# Nanobody design against a Schistosoma fibronectin type-III domain protein

Target, a fibronectin type-III domain-containing protein from Schistosoma: MKDGGARITGYLVEKRKKFAPDWEPATPDGKPVMNNNAHVDGLDDNAEYEFRVSAVNAAGIGEPSQPTELTKICPKRGKLLVQKRNTTLFVTVD

Starting nanobody (both chains are numbered sequentially): QVQLQESGGGLVQAGGSLRLSCAASGSSGRIYIMGWYRQAPGKQREFVAISWGDLTVYAGSVKGRFTISRDNAKNTVYLQMNSLEPEDTAVYYCNVRWKGRFYWGQGTQVTVSA

A model of the two together, with the target as the first chain:
Amino acid sequence: MKDGGARITGYLVEKRKKFAPDWEPATPDGKPVMNNNAHVDGLDDNAEYEFRVSAVNAAGIGEPSQPTELTKICPKRGKLLVQKRNTTLFVTVD
Amino acid sequence: QVQLQESGGGLVQAGGSLRLSCAASGSSGRIYIMGWYRQAPGKQREFVAISWGDLTVYAGSVKGRFTISRDNAKNTVYLQMNSLEPEDTAVYYCNVRWKGRFYWGQGTQVTVSA
């Protein structure tokens, strides 16, 4: 664990396409998420993605959450939920 | 595949300053998350600072004395260390996140004498 007991100052949200070997930043320009809502970009229609989140605080970047289940990207206005402990992160696909 | 080269370490008297540099190469794109950790003899590696877009985070023990900065054109991160204390003596490691992994430099020794 984890967050090191310090106040969380942001979240790293990462995505990985099904069968891809590497994780990539999920947010525009790789920006940190400062609240519980993440807007992701760069998703291919009809591809399946998994997401994970890491907390950031004065102890650095913590271990990533378990990835979400693979989710097919079809809806133009869908939302995805990513959870880590007592925090729910809403991922909005625009 | 990402390679990190630290420089700027050395010996300095308490109260002095040093500036560390770390150049990243071998990435096929922009590195968004770059930072510094340190390890003193007999201790675990500890977080020092991270630069991540508009977000800058410091460990409490260095806040106000150390400043992290970066030159995105050179994929280079810097650590300006002011008001150094003997307790800052450590090997300082550059760290980046690329393709879901952390990459580490070889480290540069900083020694602060009383």

All structures and outcomes here are computed, so each verdict comes from a prediction and not from an assay.

## CDR3 and the target's strands

When R97Y+W98S is applied, modelled contact with the target should strengthen. The binder's R97 packs against target L12 and forms a salt bridge with E14, but it also sits near the like charge of target R52. Y97 hydrogen-bonds to both E14 and R52 and packs against L12, E14 and I61. A neutral aromatic with a hydroxyl plausibly suits this mix of charged and hydrophobic neighbors better.

Binder position 98 has no lasting contact before or after, though its share of the gain can't be separated out. Elsewhere, binder R30 gains a salt bridge to target D29, and binder G100 loses a backbone hydrogen bond to target W23. Both swaps carry forward.

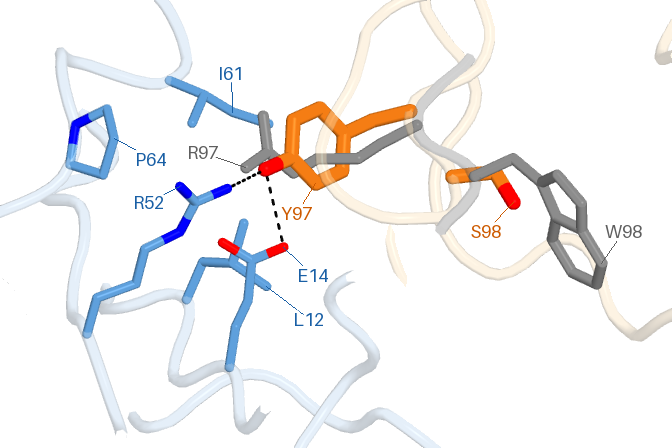
R97Y+W98S near target L12, E14, R52 and I61, with old side chains in gray, new ones in orange and target residues in blue. In every panel, a dashed line is a polar contact in that particular model; only those that persist from model to model count as bonds in the text.

On this prediction, R30K+Y97W would make binding weaker than in the best design so far. Binder K30 doesn't hold the salt bridge to target D29. W97 keeps the packing and the hydrogen bond to target E14 but loses the one to target R52, perhaps because its ring NH can donate a hydrogen bond but cannot accept one as a hydroxyl does. Both swaps are dropped.

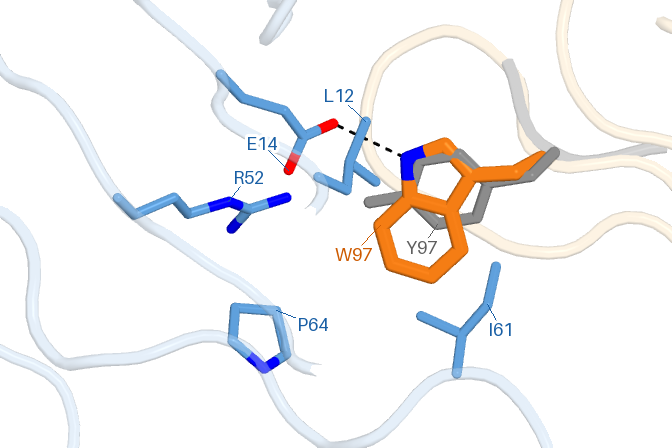
Y97W near target L12, E14, R52 and I61.

## CDR1, CDR2 and the target loop around G30

If you make I33F+L55Q, predicted binding drops sharply, and the binder no longer settles into a reliable pose. In the best design so far, binder I33 rests against target L12 and I61, and binder L55 against target P32 and M34. Phenylalanine may crowd the first patch, or glutamine may be too polar for the second, but this design can't tell us which. Neither is kept.

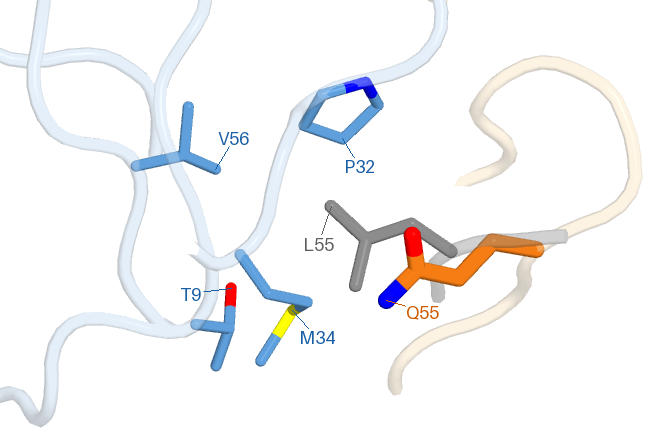
L55Q near target T9, P32, M34 and V56.

After L55I+Y97W, the binder is predicted to bind more loosely. I55 still touches target P32 but no longer M34, and W97 again lacks the hydrogen bond to target R52. Binder W52 trades target K31 for G10, and binder R30 loses its salt bridge. Two setbacks containing Y97W make it a suspect, though neither isolates it, and the pair is discarded.

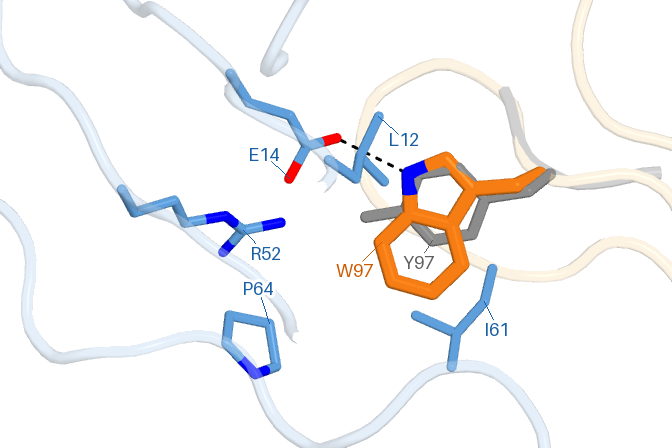
Y97W beside target L12, E14, R52 and I61.

In silico, R30W+Y58N should lower affinity for the target. Binder W30 only grazes target D29, and binder N58 loses the faint contact that Y58 has with target A58. The changes spread: binder W52 and V57 pick up target G10 and A58 respectively, while binder F47 loses target G60 and binder I50 loses target I61. That shift in packing may be the cost, and neither swap stays.

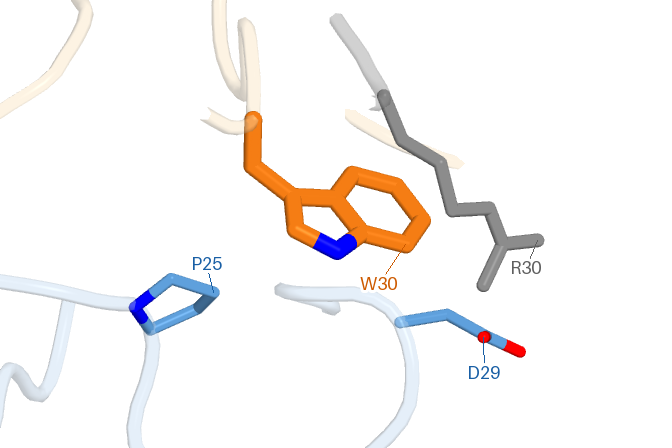
R30W near target P25 and D29.

When R30N+Y32Q is applied, the modelled interface weakens. Binder Y32 lies across target P25, D29 and G30. Q32 keeps P25 and G30 and adds a hydrogen bond to the G30 backbone, but loses D29. Binder N30 doesn't hold D29 either, and binder I50 comes off target I61. The new hydrogen bond apparently can't cover these losses, so both swaps go.

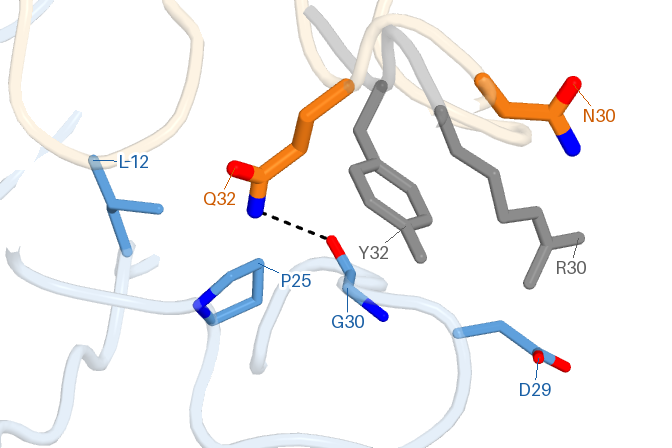
R30N+Y32Q near target L12, P25, D29 and G30.

## The CDR3 edge and the aromatic contacts

K99R+F102Y is predicted to make binding weaker. Binder R99 keeps the packing on target D22 and adds a salt bridge to target E24. Binder Y102 replaces packing on target I61 with a hydrogen bond to its backbone. These contacts don't explain the decline, and they are a reminder that extra polar bonds needn't improve a design. The pair is dropped.

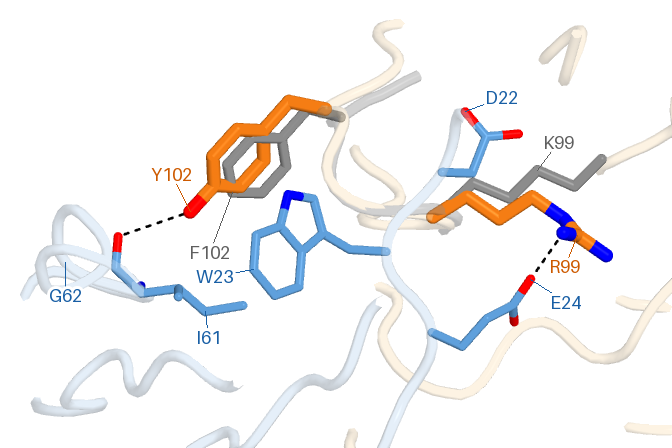
K99R+F102Y near target D22, W23, E24 and I61.

If you make W52Y+F102E, expected binding goes down. Binder W52 packs against target Y11, L12, K31, P32 and V56 and hydrogen-bonds to the backbone of target G30. The smaller Y52 loses both Y11 and that bond, which suggests that tryptophan's size and ring NH fit this site. Binder E102 leaves target I61 for a salt bridge with target K2, and binder L55 gains target V56. The blame can't be divided, and neither swap is kept.

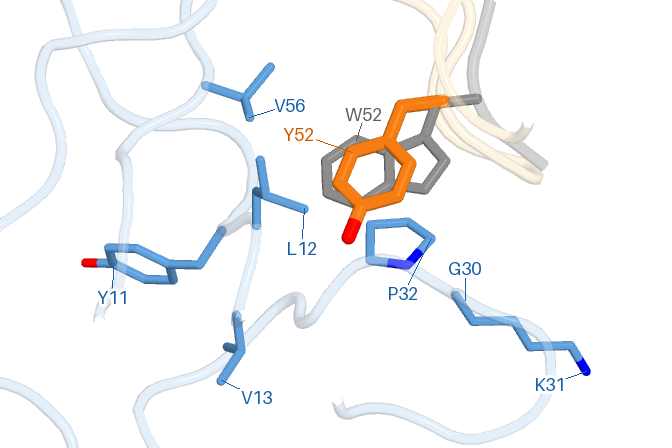
W52Y near target Y11, L12, G30, K31, P32 and V56.

After Y32I, the binder is expected to hold the target less tightly. I32 touches only target G30, giving up P25 and D29. A short, branched, nonpolar side chain probably covers too little of this loop and offers nothing to its polar groups. The tyrosine stays.

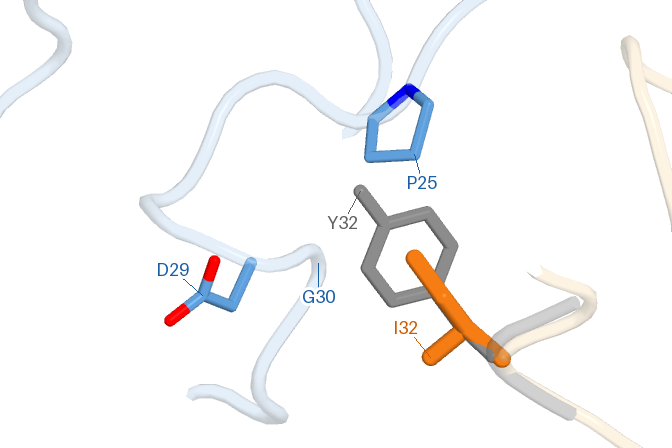
Y32I near target P25, D29 and G30.

In silico, W52E+G100Q should lower affinity by a wide margin, and no dependable pose emerges. Glutamate puts a charge where binder W52 makes broad, largely nonpolar contact. Binder G100, whose backbone hydrogen-bonds to target R52, may also need glycine's flexibility or small size. Either could be responsible, and both swaps are discarded.

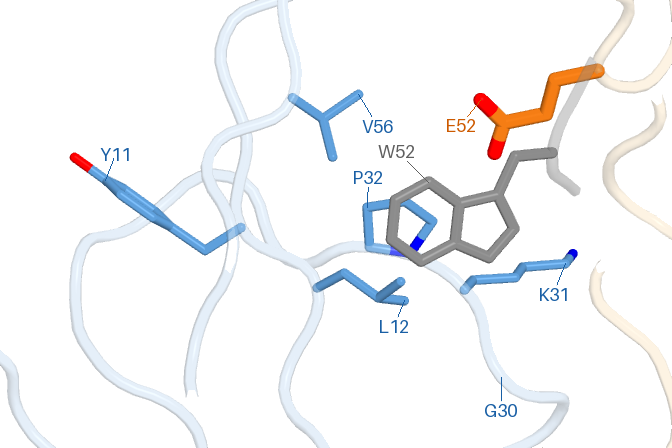
W52E near target Y11, L12, G30, K31, P32 and V56.

## Around target D29 and I61

When Y32W+Y58H is applied, modelled contact with the target should weaken. Binder W32 keeps target D29 and G30 but loses P25, and binder R30 loses its salt bridge. H58 brushes target A58 much as Y58 does. The bigger ring at position 32 buys no additional contact, and the pair is not kept.

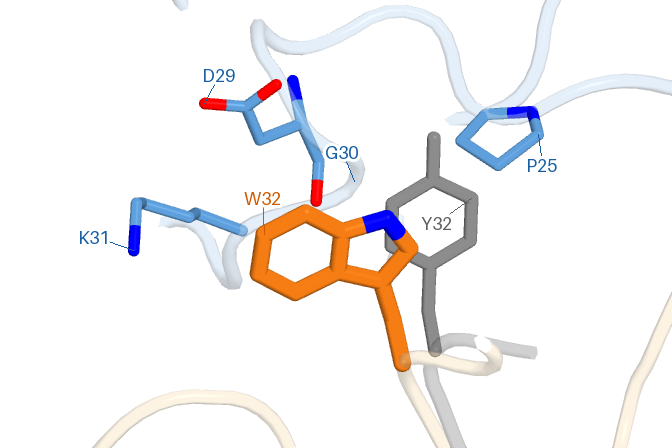
Y32W near target P25, D29, G30 and K31.

On this prediction, R30I would leave binding about the same. The salt bridge to target D29 disappears, and binder I30 makes no lasting contact in its place. So that bridge seems to be worth little, and its loss is probably not what hurts the earlier designs. With nothing gained, R30 stays.

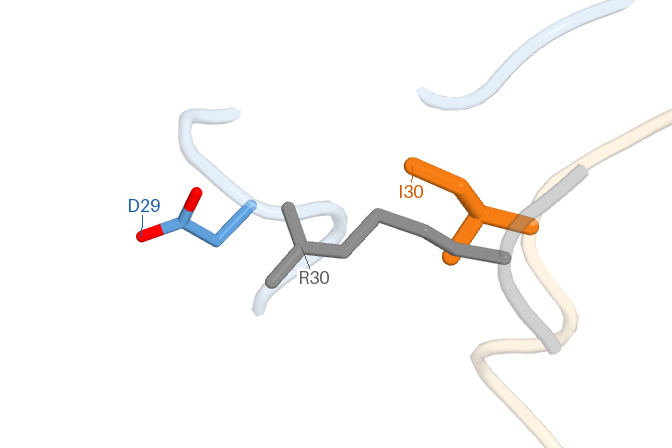
R30I near target D29.

If you make Y32R, predicted binding goes up. Binder R32 keeps the packing on target D29 and G30 and adds a hydrogen bond to the D29 backbone. It gives up target P25, and binder I33 eases away from target I61. Arginine's reach and hydrogen-bond donors seem to suit this loop, and its charge may help near the aspartate, although it forms no salt bridge. Y32R joins the best design so far.

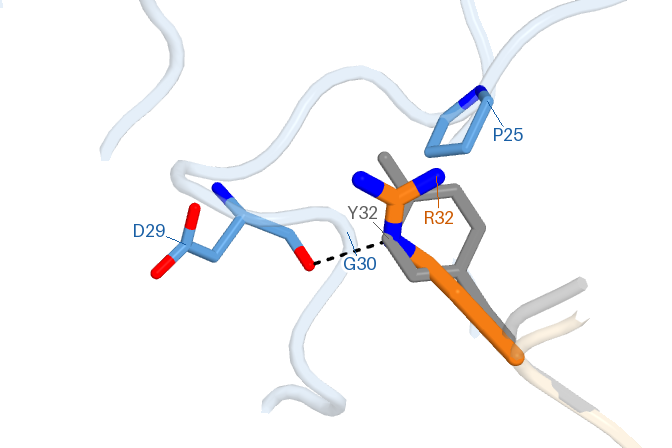
Y32R near target P25, D29 and G30.

After F102H, the binder is predicted to bind tighter. Binder F102 packs against target I61, whereas H102 only skims it, so the contacts don't account for the gain. The result does suggest that close packing from this position is dispensable. The swap carries forward.

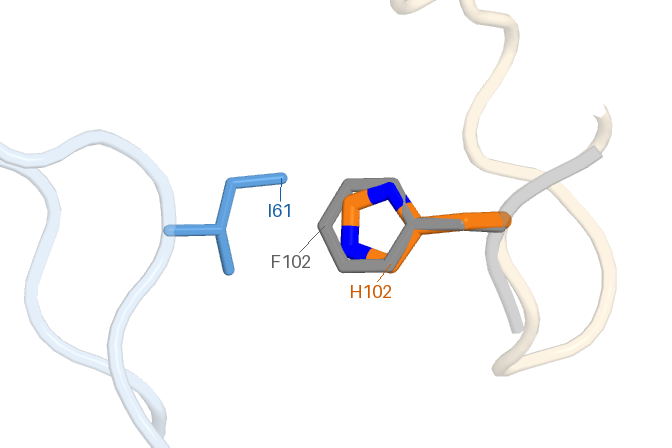
F102H near target I61.

In silico, I33S should lower affinity steeply, leaving no reliable pose. By now binder I33 makes only light contact with target L12 and I61, so direct contact hardly explains a loss this large. Its hydrophobic bulk may support the surrounding binder loops. Together with the earlier design containing I33F, this hints that the position needs a particular size and shape. I33 stays.

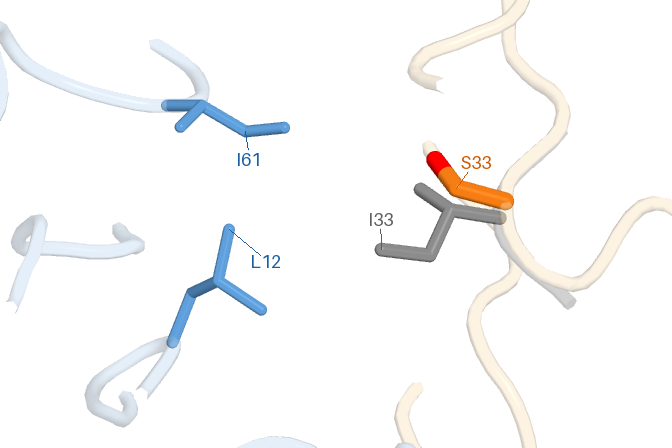
I33S near target L12 and I61.

## CDR2 and CDR3 around the target's strands

When V57W is applied, the modelled interface weakens greatly. Binder V57 packs against target N57, but W57 lies against target P32 instead. Binder W52 loses target Y11, L55 loses target T9, and R30 loses its salt bridge. New packing of binder I33 on target I61 and binder W52 on target V56 doesn't compensate. The large ring probably disturbs how CDR2 sits, and the swap is dropped.

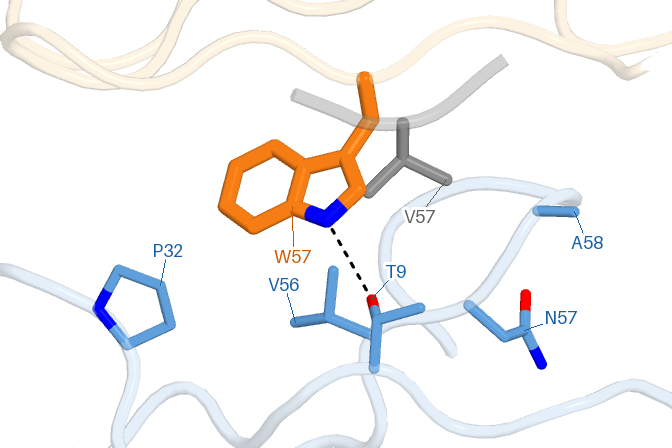
V57W near target T9, P32, V56, N57 and A58.

On this prediction, Y97F would make binding weaker. Binder F97 still packs against target L12 and I61, but it loses the hydrogen bonds to target E14 and R52 along with the packing on E14. Binder R30 also loses its salt bridge. Since the swap removes only a hydroxyl, this is the cleanest evidence that the group contributes. Y97 stays.

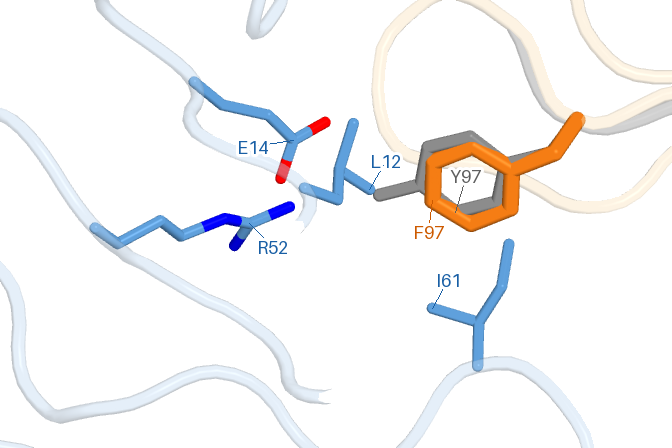
Y97F near target L12, E14, R52 and I61.

If you make Y97V, expected binding falls a long way. Binder V97 has neither hydrogen bond and scarcely reaches target L12 and I61. Binder W52 gains target V56, while L55 loses target T9. Set beside the smaller penalty for phenylalanine, this suggests that the ring matters as well as the hydroxyl. The swap is discarded.

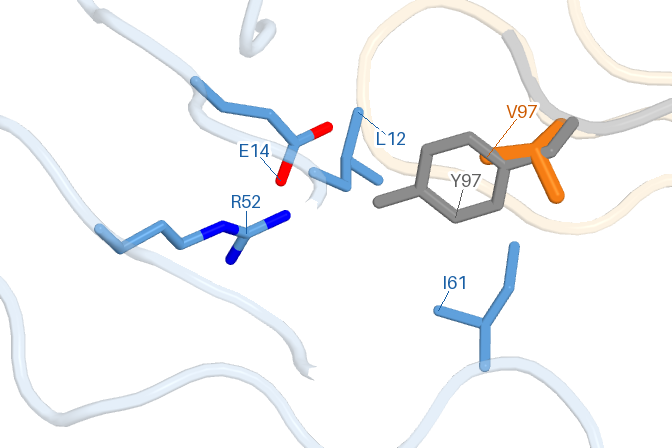
Y97V near target L12, E14, R52 and I61.

After W52I+G100D, the binder is expected to bind far more loosely, with no trustworthy pose. Isoleucine lacks the broad ring of binder W52 and cannot make its hydrogen bond to target G30. Binder G100 sits in light contact with target E14, W23 and R52, where aspartate could crowd the backbone or repel E14. The two effects can't be separated, and neither swap is kept.

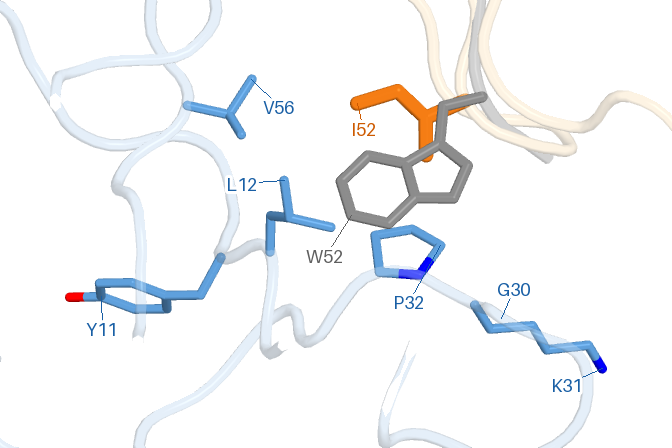
W52I, laid onto the earlier design's pose, near target Y11, L12, G30, K31, P32 and V56.

## What this target wants from a binder

The best design overall carries Y32R+R97Y+W98S+F102H. It is predicted to bind far better than the starting nanobody, with moderate confidence in the modelled interface.

Final sequence: QVQLQESGGGLVQAGGSLRLSCAASGSSGRIRIMGWYRQAPGKQREFVAISWGDLTVYAGSVKGRFTISRDNAKNTVYLQMNSLEPEDTAVYYCNVYSKGRHYWGQGTQVTVSA

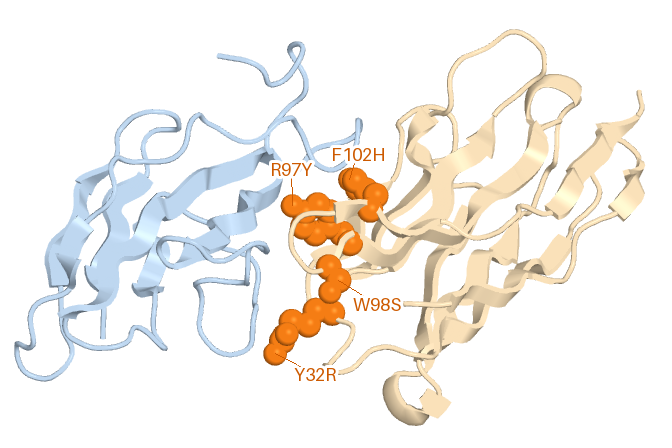
The whole final complex, with the target in pale blue, the binder in pale orange and the side chains that differ from the start as orange spheres.

The predictions favor tyrosine at binder position 97, with its ring against target L12 and I61 and its hydroxyl bonded to target E14 and R52. They favor arginine at binder 32, reaching the backbone of target D29, and histidine at 102, for reasons the contacts leave unclear. They also support keeping binder W52, which spans target Y11, L12, K31 and P32 and bonds to G30, though it is only ever changed alongside another residue.

Around these, the favored design keeps moderately sized hydrophobic side chains: binder I33, L55 against target T9, P32 and M34, and V57 against target N57. Binder F47 covers target A58, A59 and G60, and binder I50 meets target I61, but neither is varied here.

The predictions argue against shrinking binder 33 to serine, putting a bulky ring at 57, using a short hydrophobic residue at 32, or removing the hydroxyl or ring at 97. Replacing W52 and G100 together fares very poorly both times. Salt bridges alone are a weak guide: the one from binder R30 appears dispensable, and the designs that add one at 99 or 102 are both predicted to bind less well.